User: The target is ribosomal silencing factor RsfS from unclassified Candidatus Omnitrophota.

Target sequence: MKAQQKIDLICKAAYGKKAEEIVIMEMNGRSSFCDCFILMSAPSTVRVRAIVDFIGESMKKKGLSLKHREGYAECTWVLLDYGEVVVHVFHHPTRLFYALENLWGDAPKRNFIK

Starting antibody Fv, with heavy (HC) and light (LC) chains each numbered sequentially: VH: EVQLLESGGGLVQPGGSLRLSCAASGFTVSDSNMAWVRQAPGKGLEWVSLLYSYIDATYYADSVKGRFTISRDNSKNTLFLQMNRLRVEDTAVYFCVRLDQDYAFLFVLWGRGTLVTVSS VL: DIQMTQSPSTLSASVGDRVTMTCRASQTVENVLAWYQQKPGKAPKLLIYQASNLHSGIPSRFSGSGSGTEFTLTISSLQPDDVATYYCQQRLYTPTFGLGTKVEIK

A model of the two together, with the target as the first chain:
């Protein structure tokens, strides 16, 4: 499955679970790990878990395996590595602190529009 | 045994530089989130810097931003803190810390610390 | 930044006493709070995470409670080995610590 198809599936699943501020960052060699970050946030750690679980279910149904996961036990920041796409699901306060989009501030960004 | 050992502390004049090292044993630094935390003599604790290893992201407290740089050398299994333009208020014991991977900013494994004194 | 206020600053108690200390955040930090113990000349040691979860290897006489802005660390029966300074730390925002509660034996 191509990276854009993964992006679309992830974003639609997240949007369906009320993920907020969904931003796609094109890494374009700025990271050795992936082509793209998908950033999103939620107003509670309970909602973060629901979003992460539904992304996981949606990807598994398409036969796409998760390579790595961090932060799931607390759900203040969950990282999901799907290879060329790395997903970051934040509780709102944690997103403001880490400001991940600022670390690679020259990376092209676009908002997900359903 | 899982251990962290800091070195490189010492006496330096204001405006000077120091590089702290933290040698890790019993685990791989490149697989772990790492931080520096400092404690001024007789005072409380202050977070200084974080390396989020999986995505190679670095973070700094406002008090040190632009002056300090966290880095690592995977071949030596060592974390570093480059401290430039040092000020008297940077005087502290500096602890190297390994974080939990599931609990953000949870400081689980601490080194014994290295003292940095900034004075004329 | 979130200010963490610990009280009391110093606490003196006898061996076997139940000891309670508090930590207050300037705004809600939910349950994203940790407690550390630091003995003189030593590095801090993690005691409690997520307000109430005991870290591996920590004696069961330590317990934590609270959420939002008010948190409590309790030692059910004070031992000589518990003489230390105790720090709370919020981890929801830019991490900040309280100034500590120093526990002494009478």
């Amino acid at each position: 499955m191509k990276a854009q198809q993964k992006i679309d599936l992830i974003c639609k699943a997240a949007y369906g679970k009320k993920a907020e501020e969904i931003v796609i960052m094109e890494m374009n060699g700025r990271s050795s790990f992936c082509d793209c970050f998908i950033l999103m946030s939620a107003p509670s750690t309970v909602r973060v878990r629901a979003i992460v679980d539904f992304i996981g279910e949606s990807m598994k149904k398409k036969g796409l395996s998760l390579k790595h996961r961090e932060g799931y036990a607390e759900c203040t920041w969950v990282l999901l590595d799907y290879g060329e796409v790395v997903v970051h699901v934040f509780h709102h306060p944690t997103r403001l602190f880490y400001a991940l989009e600022n670390l690679w501030g020259d990376a092209p960004k676009r908002n997900f529009i359903k | 045994e899982v251990q962290l050992l800091e070195s490189g502390g010492g006496l330096v004049q204001p405006g000077g530089s120091l590089r702290l090292s933290c040698a890790a044993s019993g685990f791989t630094v490149s697989d772990s989130n790492m931080a520096w935390v400092r404690q001024a003599p007789g005072k409380g604790l202050e977070w200084v810097s974080l390396l989020y290893s999986y995505i190679d992201a670095t973070y700094y407290a406002d008090s040190v931003k632009g002056r300090f740089t966290i880095s690592r050398d995977n071949s030596k299994n060592t974390l570093f803190l480059q401290m430039n333009r040092l000020r008297v208020e940077d005087t502290a014991v500096y602890f190297c810390v390994r974080l939990d991977q599931d609990y953000a900013f949870l400081f689980v494994l601490w080194g014994r610390g290295t003292l940095v004194t900034v004075s004329s | 930044d979130i200010q963490m206020t610990q009280s009391p600053s110093t606490l003196s108690a006898s061996v076997g006493d139940r000891v309670t200390m508090t930590c207050r955040a300037s705004q809600t930090v939910e349950n994203v709070l940790a407690w550390y113990q630091q003995k003189p000349g030593k590095a801090p040691k993690l005691l409690i995470y997520q307000a109430s979860n005991l870290h591996s290897g920590i004696p069961s006489r330590f317990s934590g409670s609270g959420s939002g802005t008010e948190f409590t660390l309790t030692i059910s029966s004070l031992q000589p080995d518990d003489v230390a300074t105790y720090y709370c730390q919020q981890r929801l925002y830019t991490p900040t610590f309280g100034l500590g509660t120093k526990v002494e034996i009478k």

Reply: All structures and outcomes here are computed rather than measured, with each change judged by a prediction model's interface score.

User: What happens with HC Tyr54→Arg + Asp56→Glu + Tyr59→Glu + Ala104→Gly?

Reply: This candidate is far inferior by the score. In CDR-H2, HC Arg54 gains salt bridges to the target's Glu70 and Asp81 but leaves its Leu79. HC Glu59 loses tyrosine's hydrogen bond and packing with target Tyr98, plus contact with Leu103. A charge beside that hydrophobic patch may outweigh the gains.

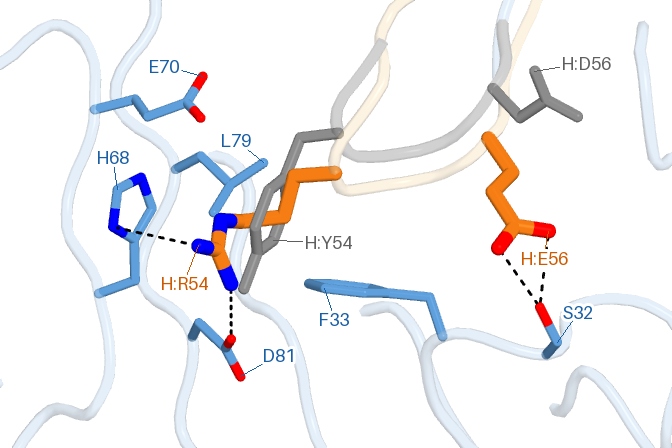
HC Tyr54→Arg + Asp56→Glu near target Ser32, His68, Glu70 and Asp81, with old side chains gray, new ones orange and target residues blue. Throughout, dashed lines are the polar contacts of just the one model drawn; a bond that most other predictions lack is treated as absent in the text.

User: And HC Tyr52→Phe + Ile55→Tyr + Tyr59→Leu + LC Tyr93→Phe?

Reply: By the score, it is far inferior. Removing hydroxyls costs HC 52 its hydrogen bond to target Glu70 and HC 59 its bond to the target Tyr98 backbone. Bulky HC Tyr55 trades isoleucine's contacts with target Phe37, Trp77 and Leu100 for Phe33 and Leu79, while LC Phe93 leaves target Pro93.

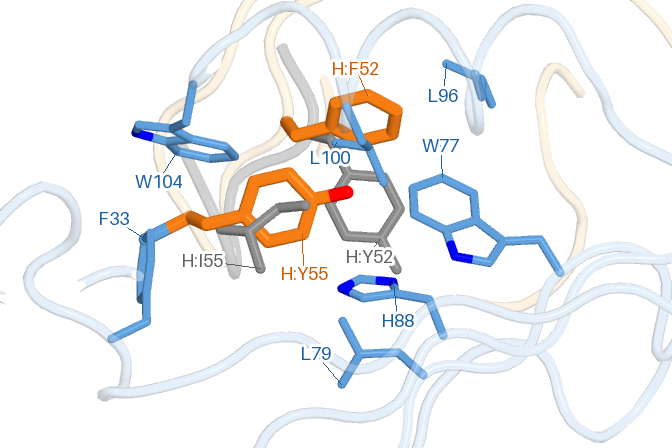
HC Ile55→Tyr + Tyr52→Phe beside target Phe33, Trp77, Leu79 and His88.

User: What about HC Ile55→Leu + Asp102→Ser?

Reply: The result is far inferior, and the antibody cannot be placed reliably. In the parent sequence, HC Ile55 nestles among target Phe37, Trp77, His88 and Leu100, while HC Asp102 in CDR-H3 hydrogen-bonds to the backbone of target Gly71 and Tyr72. Altered branching or lost bonds could be responsible.

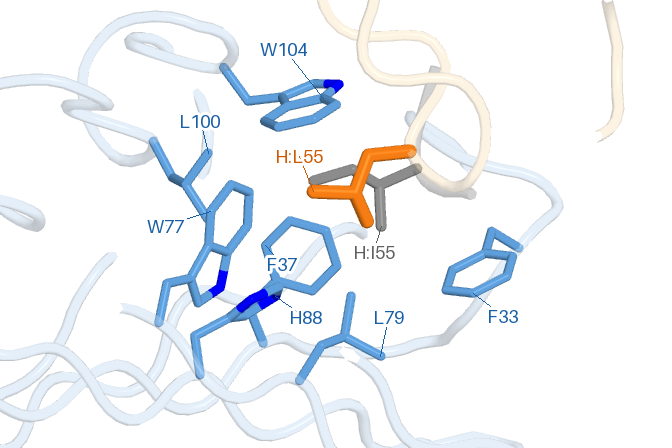
HC Ile55→Leu among target Phe37, Trp77, His88 and Leu100.

User: How does HC Tyr52→Lys + Ala57→Glu + Asp102→Glu + Tyr103→Arg fare?

Reply: It scores as far inferior, with no dependable docking. Charges replace the rings of HC Tyr52, which lay against target Trp77 and Leu79, and HC Tyr103, which covered target Ala73 and Glu74. Losing that packing is one possible cause.

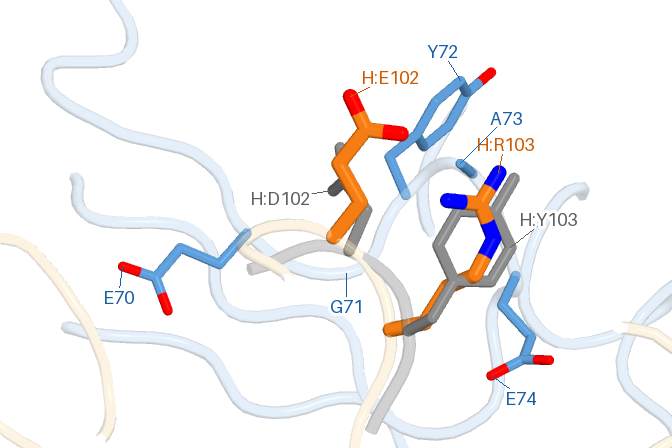
HC Asp102→Glu + Tyr103→Arg, overlaid on the parent's pose beside target Gly71, Tyr72, Ala73 and Glu74.

User: And HC Tyr52→Gln + Ala104→Val?

Reply: This pair is inferior by the score. HC Gln52 still hydrogen-bonds to target Glu70 but no longer reaches Leu79, perhaps for lack of a broad ring. HC Val104 meets target Tyr98, while HC Tyr59 loses its bond to that residue.

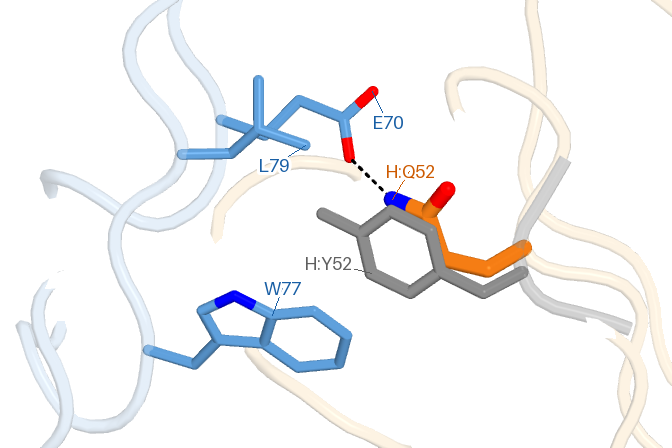
HC Tyr52→Gln with target Glu70, Trp77 and Leu79.

User: What about HC Tyr54→His + Ala104→Val?

Reply: It is superior by the score and becomes the parent sequence. The smaller HC His54 retains contact with target His68 and Leu79 and the hydrogen bond to Asp81. HC Val104 only grazes the target, but HC Tyr59 now reaches target Trp77. The loops may settle better, though neither change is tested alone.

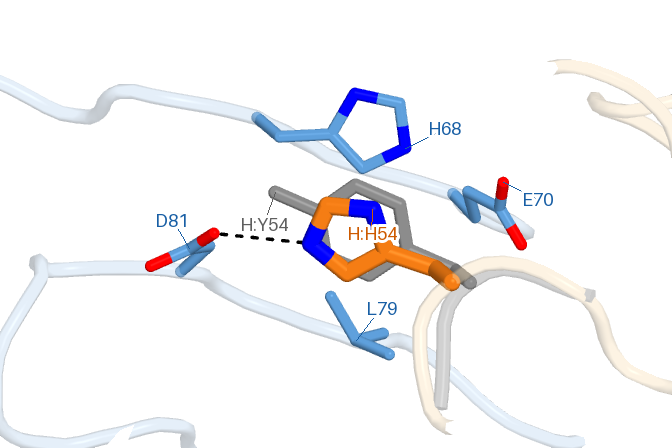
HC Tyr54→His beside target His68, Leu79 and Asp81.

User: What does HC Ile55→Ser + Tyr59→Glu + Tyr103→Phe + LC Glu30→Asp do?

Reply: The candidate comes out far inferior, its placement uncertain. Polar side chains at HC 55 and 59 probably suit the target's hydrophobic face poorly, and shortening LC Glu30 may break its hydrogen bond to target His91.

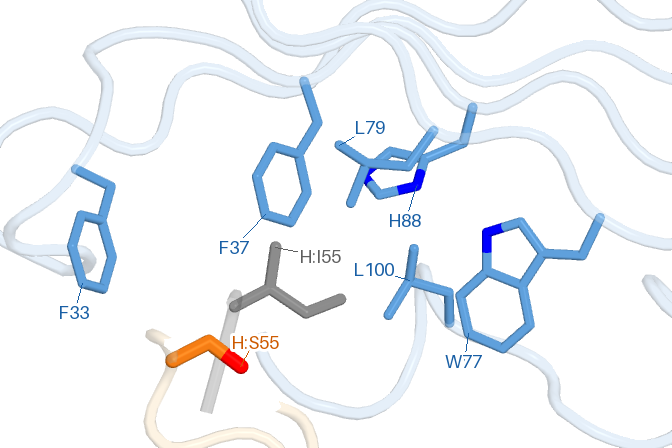
HC Ile55→Ser, overlaid on the parent's pose among target Phe37, His88 and Leu100.

User: And HC Ala57→Glu + Tyr59→His + Tyr103→Val + LC Thr94→Asp?

Reply: The score marks it far inferior, and no trustworthy complex emerges. Acids replace HC Ala57, near target Leu100 and Trp104, and LC Thr94, against target Tyr98. Burying those charges could be costly, as could shrinking both tyrosines.

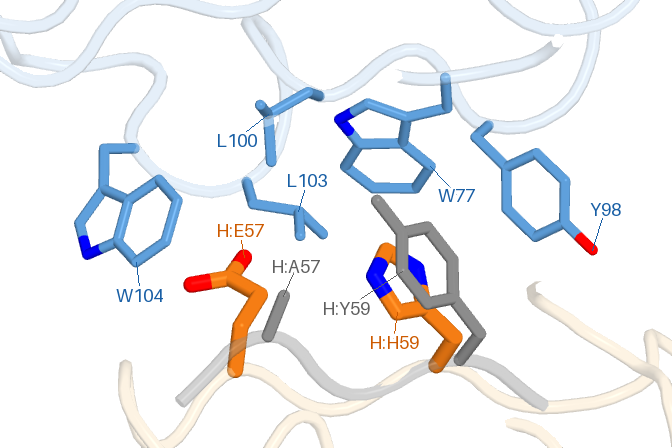
HC Ala57→Glu + Tyr59→His, overlaid on the parent's pose near target Trp77, Tyr98, Leu103 and Trp104.

User: How about HC Gln101→Leu + LC Arg91→Lys?

Reply: This one is superior by the score and is carried forward. HC Leu101 gives up glutamine's hydrogen bond to target Glu70 but still rests against it and keeps the backbone bond to Gly71. LC Lys91 preserves the salt bridge to target Glu74, which gains hydrogen bonds from the backbones of HC Asp102 and Val104. A closer CDR-H3 fit may explain the gain.

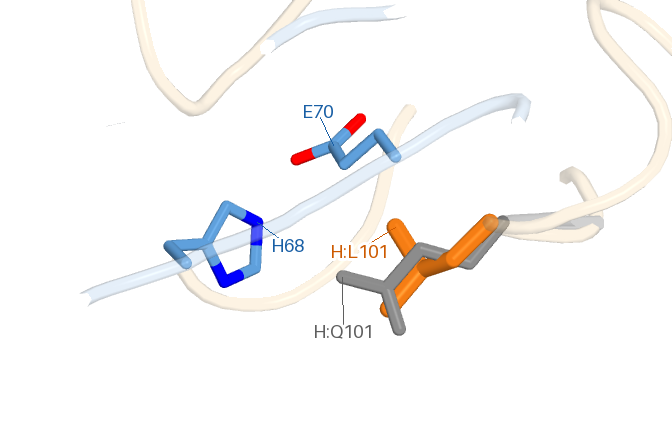
HC Gln101→Leu beside target His68 and Glu70.

User: What happens with HC His54→Tyr + LC Lys91→Arg?

Reply: Restoring these starting residues is far inferior by the score. HC Tyr54 still bonds to target Asp81, and LC Arg91 still pairs with target Glu74. HC Val104 loses its backbone bond to that glutamate, but the contacts hardly explain so large a drop.

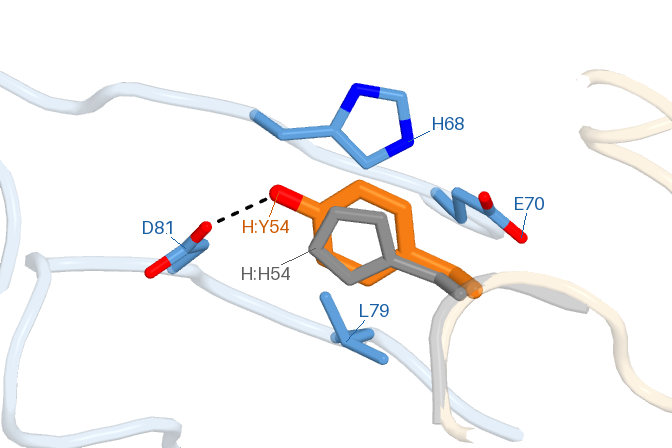
HC His54→Tyr near target His68, Leu79 and Asp81.

User: And HC His54→Leu + Tyr59→Ile + Tyr103→Glu + LC Tyr93→Phe?

Reply: The combination is far inferior. HC Leu54 cannot hydrogen-bond to target Asp81, HC Ile59 loses target Leu103, and LC Phe93 loses target Phe97. HC Glu103 also sits close to target Glu74, where like charges probably repel.

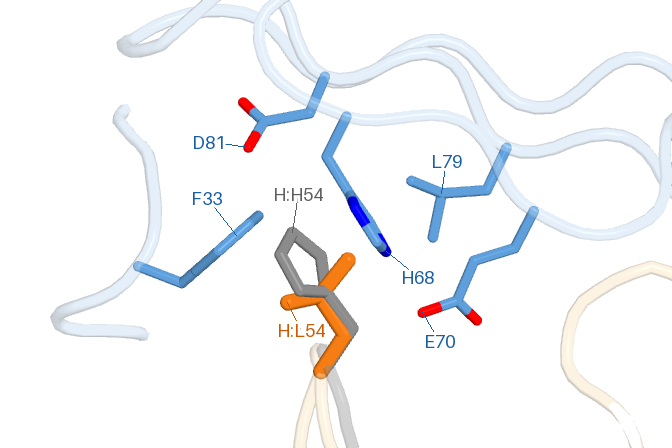
HC His54→Leu with target Phe33, His68, Leu79 and Asp81.

User: What about HC His54→Arg + Tyr59→Phe + Val104→Pro + LC Thr94→Leu?

Reply: Superior by the score, it becomes the parent sequence. HC Arg54 forms a salt bridge with target Asp81 and a hydrogen bond with His68 while staying against Leu79. HC Phe59 shifts from target Trp77 and Tyr98 toward Ala99 and Leu100, keeping Leu103. HC Pro104 fits against target Gly71, Glu74 and Trp77, whereas LC Leu94 makes only glancing contact. These gains apparently offset HC Tyr52's lost bond to target Glu70. Arginine also appeared in the first candidate, so its context seems to matter.

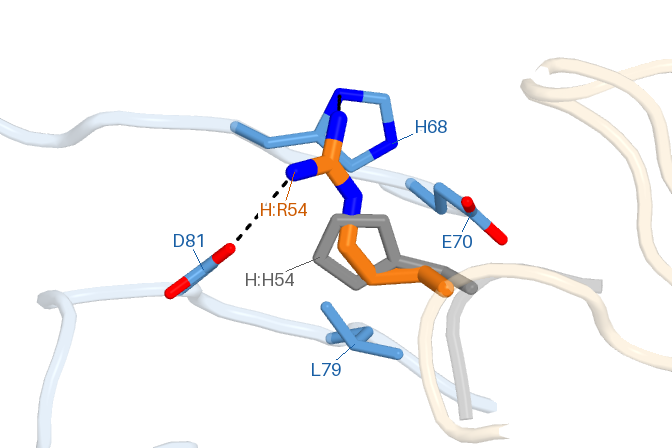
HC His54→Arg beside target His68, Leu79 and Asp81.

User: How does HC Asn33→Ile + Phe105→Trp fare?

Reply: By the score, the pair is inferior. HC Ile33 in CDR-H1 cannot make asparagine's hydrogen bond to target Glu70, although HC Tyr52 regains its own. HC Trp105 loses phenylalanine's contact with target Leu96, possibly because it is too large.

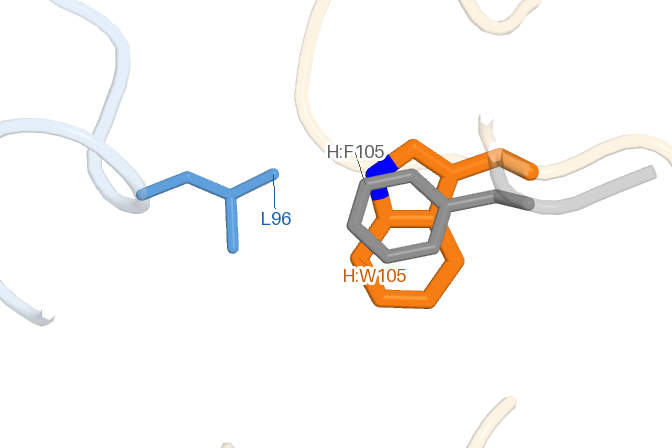
HC Phe105→Trp near target Leu96.

User: And HC Arg54→Asn + Leu101→Met?

Reply: That is far inferior by the score. Short, neutral HC Asn54 still touches target His68 but loses the hydrogen bond to it, the Asp81 salt bridge and the Leu79 contact. HC Met101 keeps leucine's contacts, making position 54 the likelier cause.

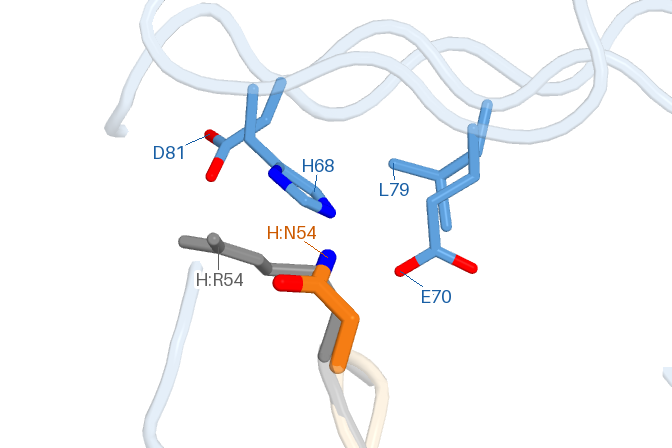
HC Arg54→Asn with target His68, Leu79 and Asp81.

User: What about LC Leu92→Phe + Leu94→Ile?

Reply: It scores as inferior. In CDR-L3, LC Phe92 moves from target Pro93 to His91, and LC Ile94 reaches target Phe97. LC Glu30 loses its hold on target His91, suggesting that the new ring displaces it.

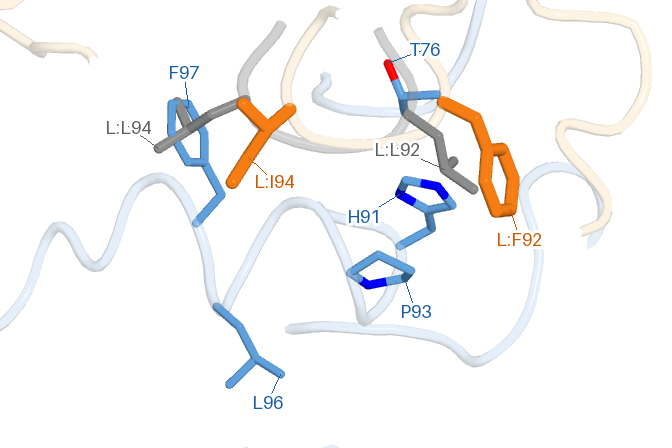
LC Leu92→Phe + Leu94→Ile near target His91, Pro93 and Phe97.

User: Which design is best overall, and what does this target want?

Reply: The best carries HC Tyr54→Arg + Tyr59→Phe + Gln101→Leu + Ala104→Pro + LC Arg91→Lys + Thr94→Leu. It is far superior to the start by the score, with a confidently predicted interface.

Final sequence: VH: EVQLLESGGGLVQPGGSLRLSCAASGFTVSDSNMAWVRQAPGKGLEWVSLLYSRIDATFYADSVKGRFTISRDNSKNTLFLQMNRLRVEDTAVYFCVRLDLDYPFLFVLWGRGTLVTVSS VL: DIQMTQSPSTLSASVGDRVTMTCRASQTVENVLAWYQQKPGKAPKLLIYQASNLHSGIPSRFSGSGSGTEFTLTISSLQPDDVATYYCQQKLYLPTFGLGTKVEIK

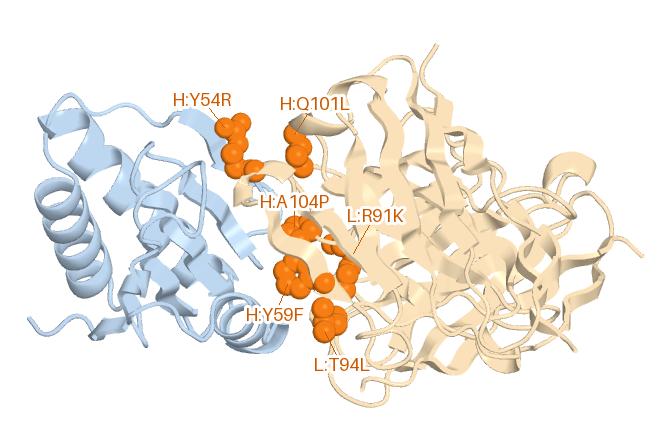
The final complex, with the target pale blue, the binder pale orange and side chains that differ from the start as orange spheres.

Although the changes come in groups, the predictions favor hydrophobic cover flanked by partners for the target's acids. The cover comes from HC Tyr52 and Ile55 on the target sheet around Trp77, and aromatic HC Phe59 and Phe105 on the helix spanning target Leu96 to Leu103.

Target Asp81 favors a donor at HC 54 that also reaches Leu79, ideally positively charged. Target Glu70 pairs with HC Asn33, and target Glu74 with LC Lys91. HC Leu101, Asp102, Tyr103 and Pro104 hold the target's Gly71 to Glu74 loop through backbone bonds and close packing, while LC Glu30 and Leu92 secure target His91 and Pro93.

The predictions disfavor acids at HC 57, 59 and 103, replacing HC Tyr52 or Ile55, leucine or asparagine at HC 54, and extra bulk at HC 105 or LC 92.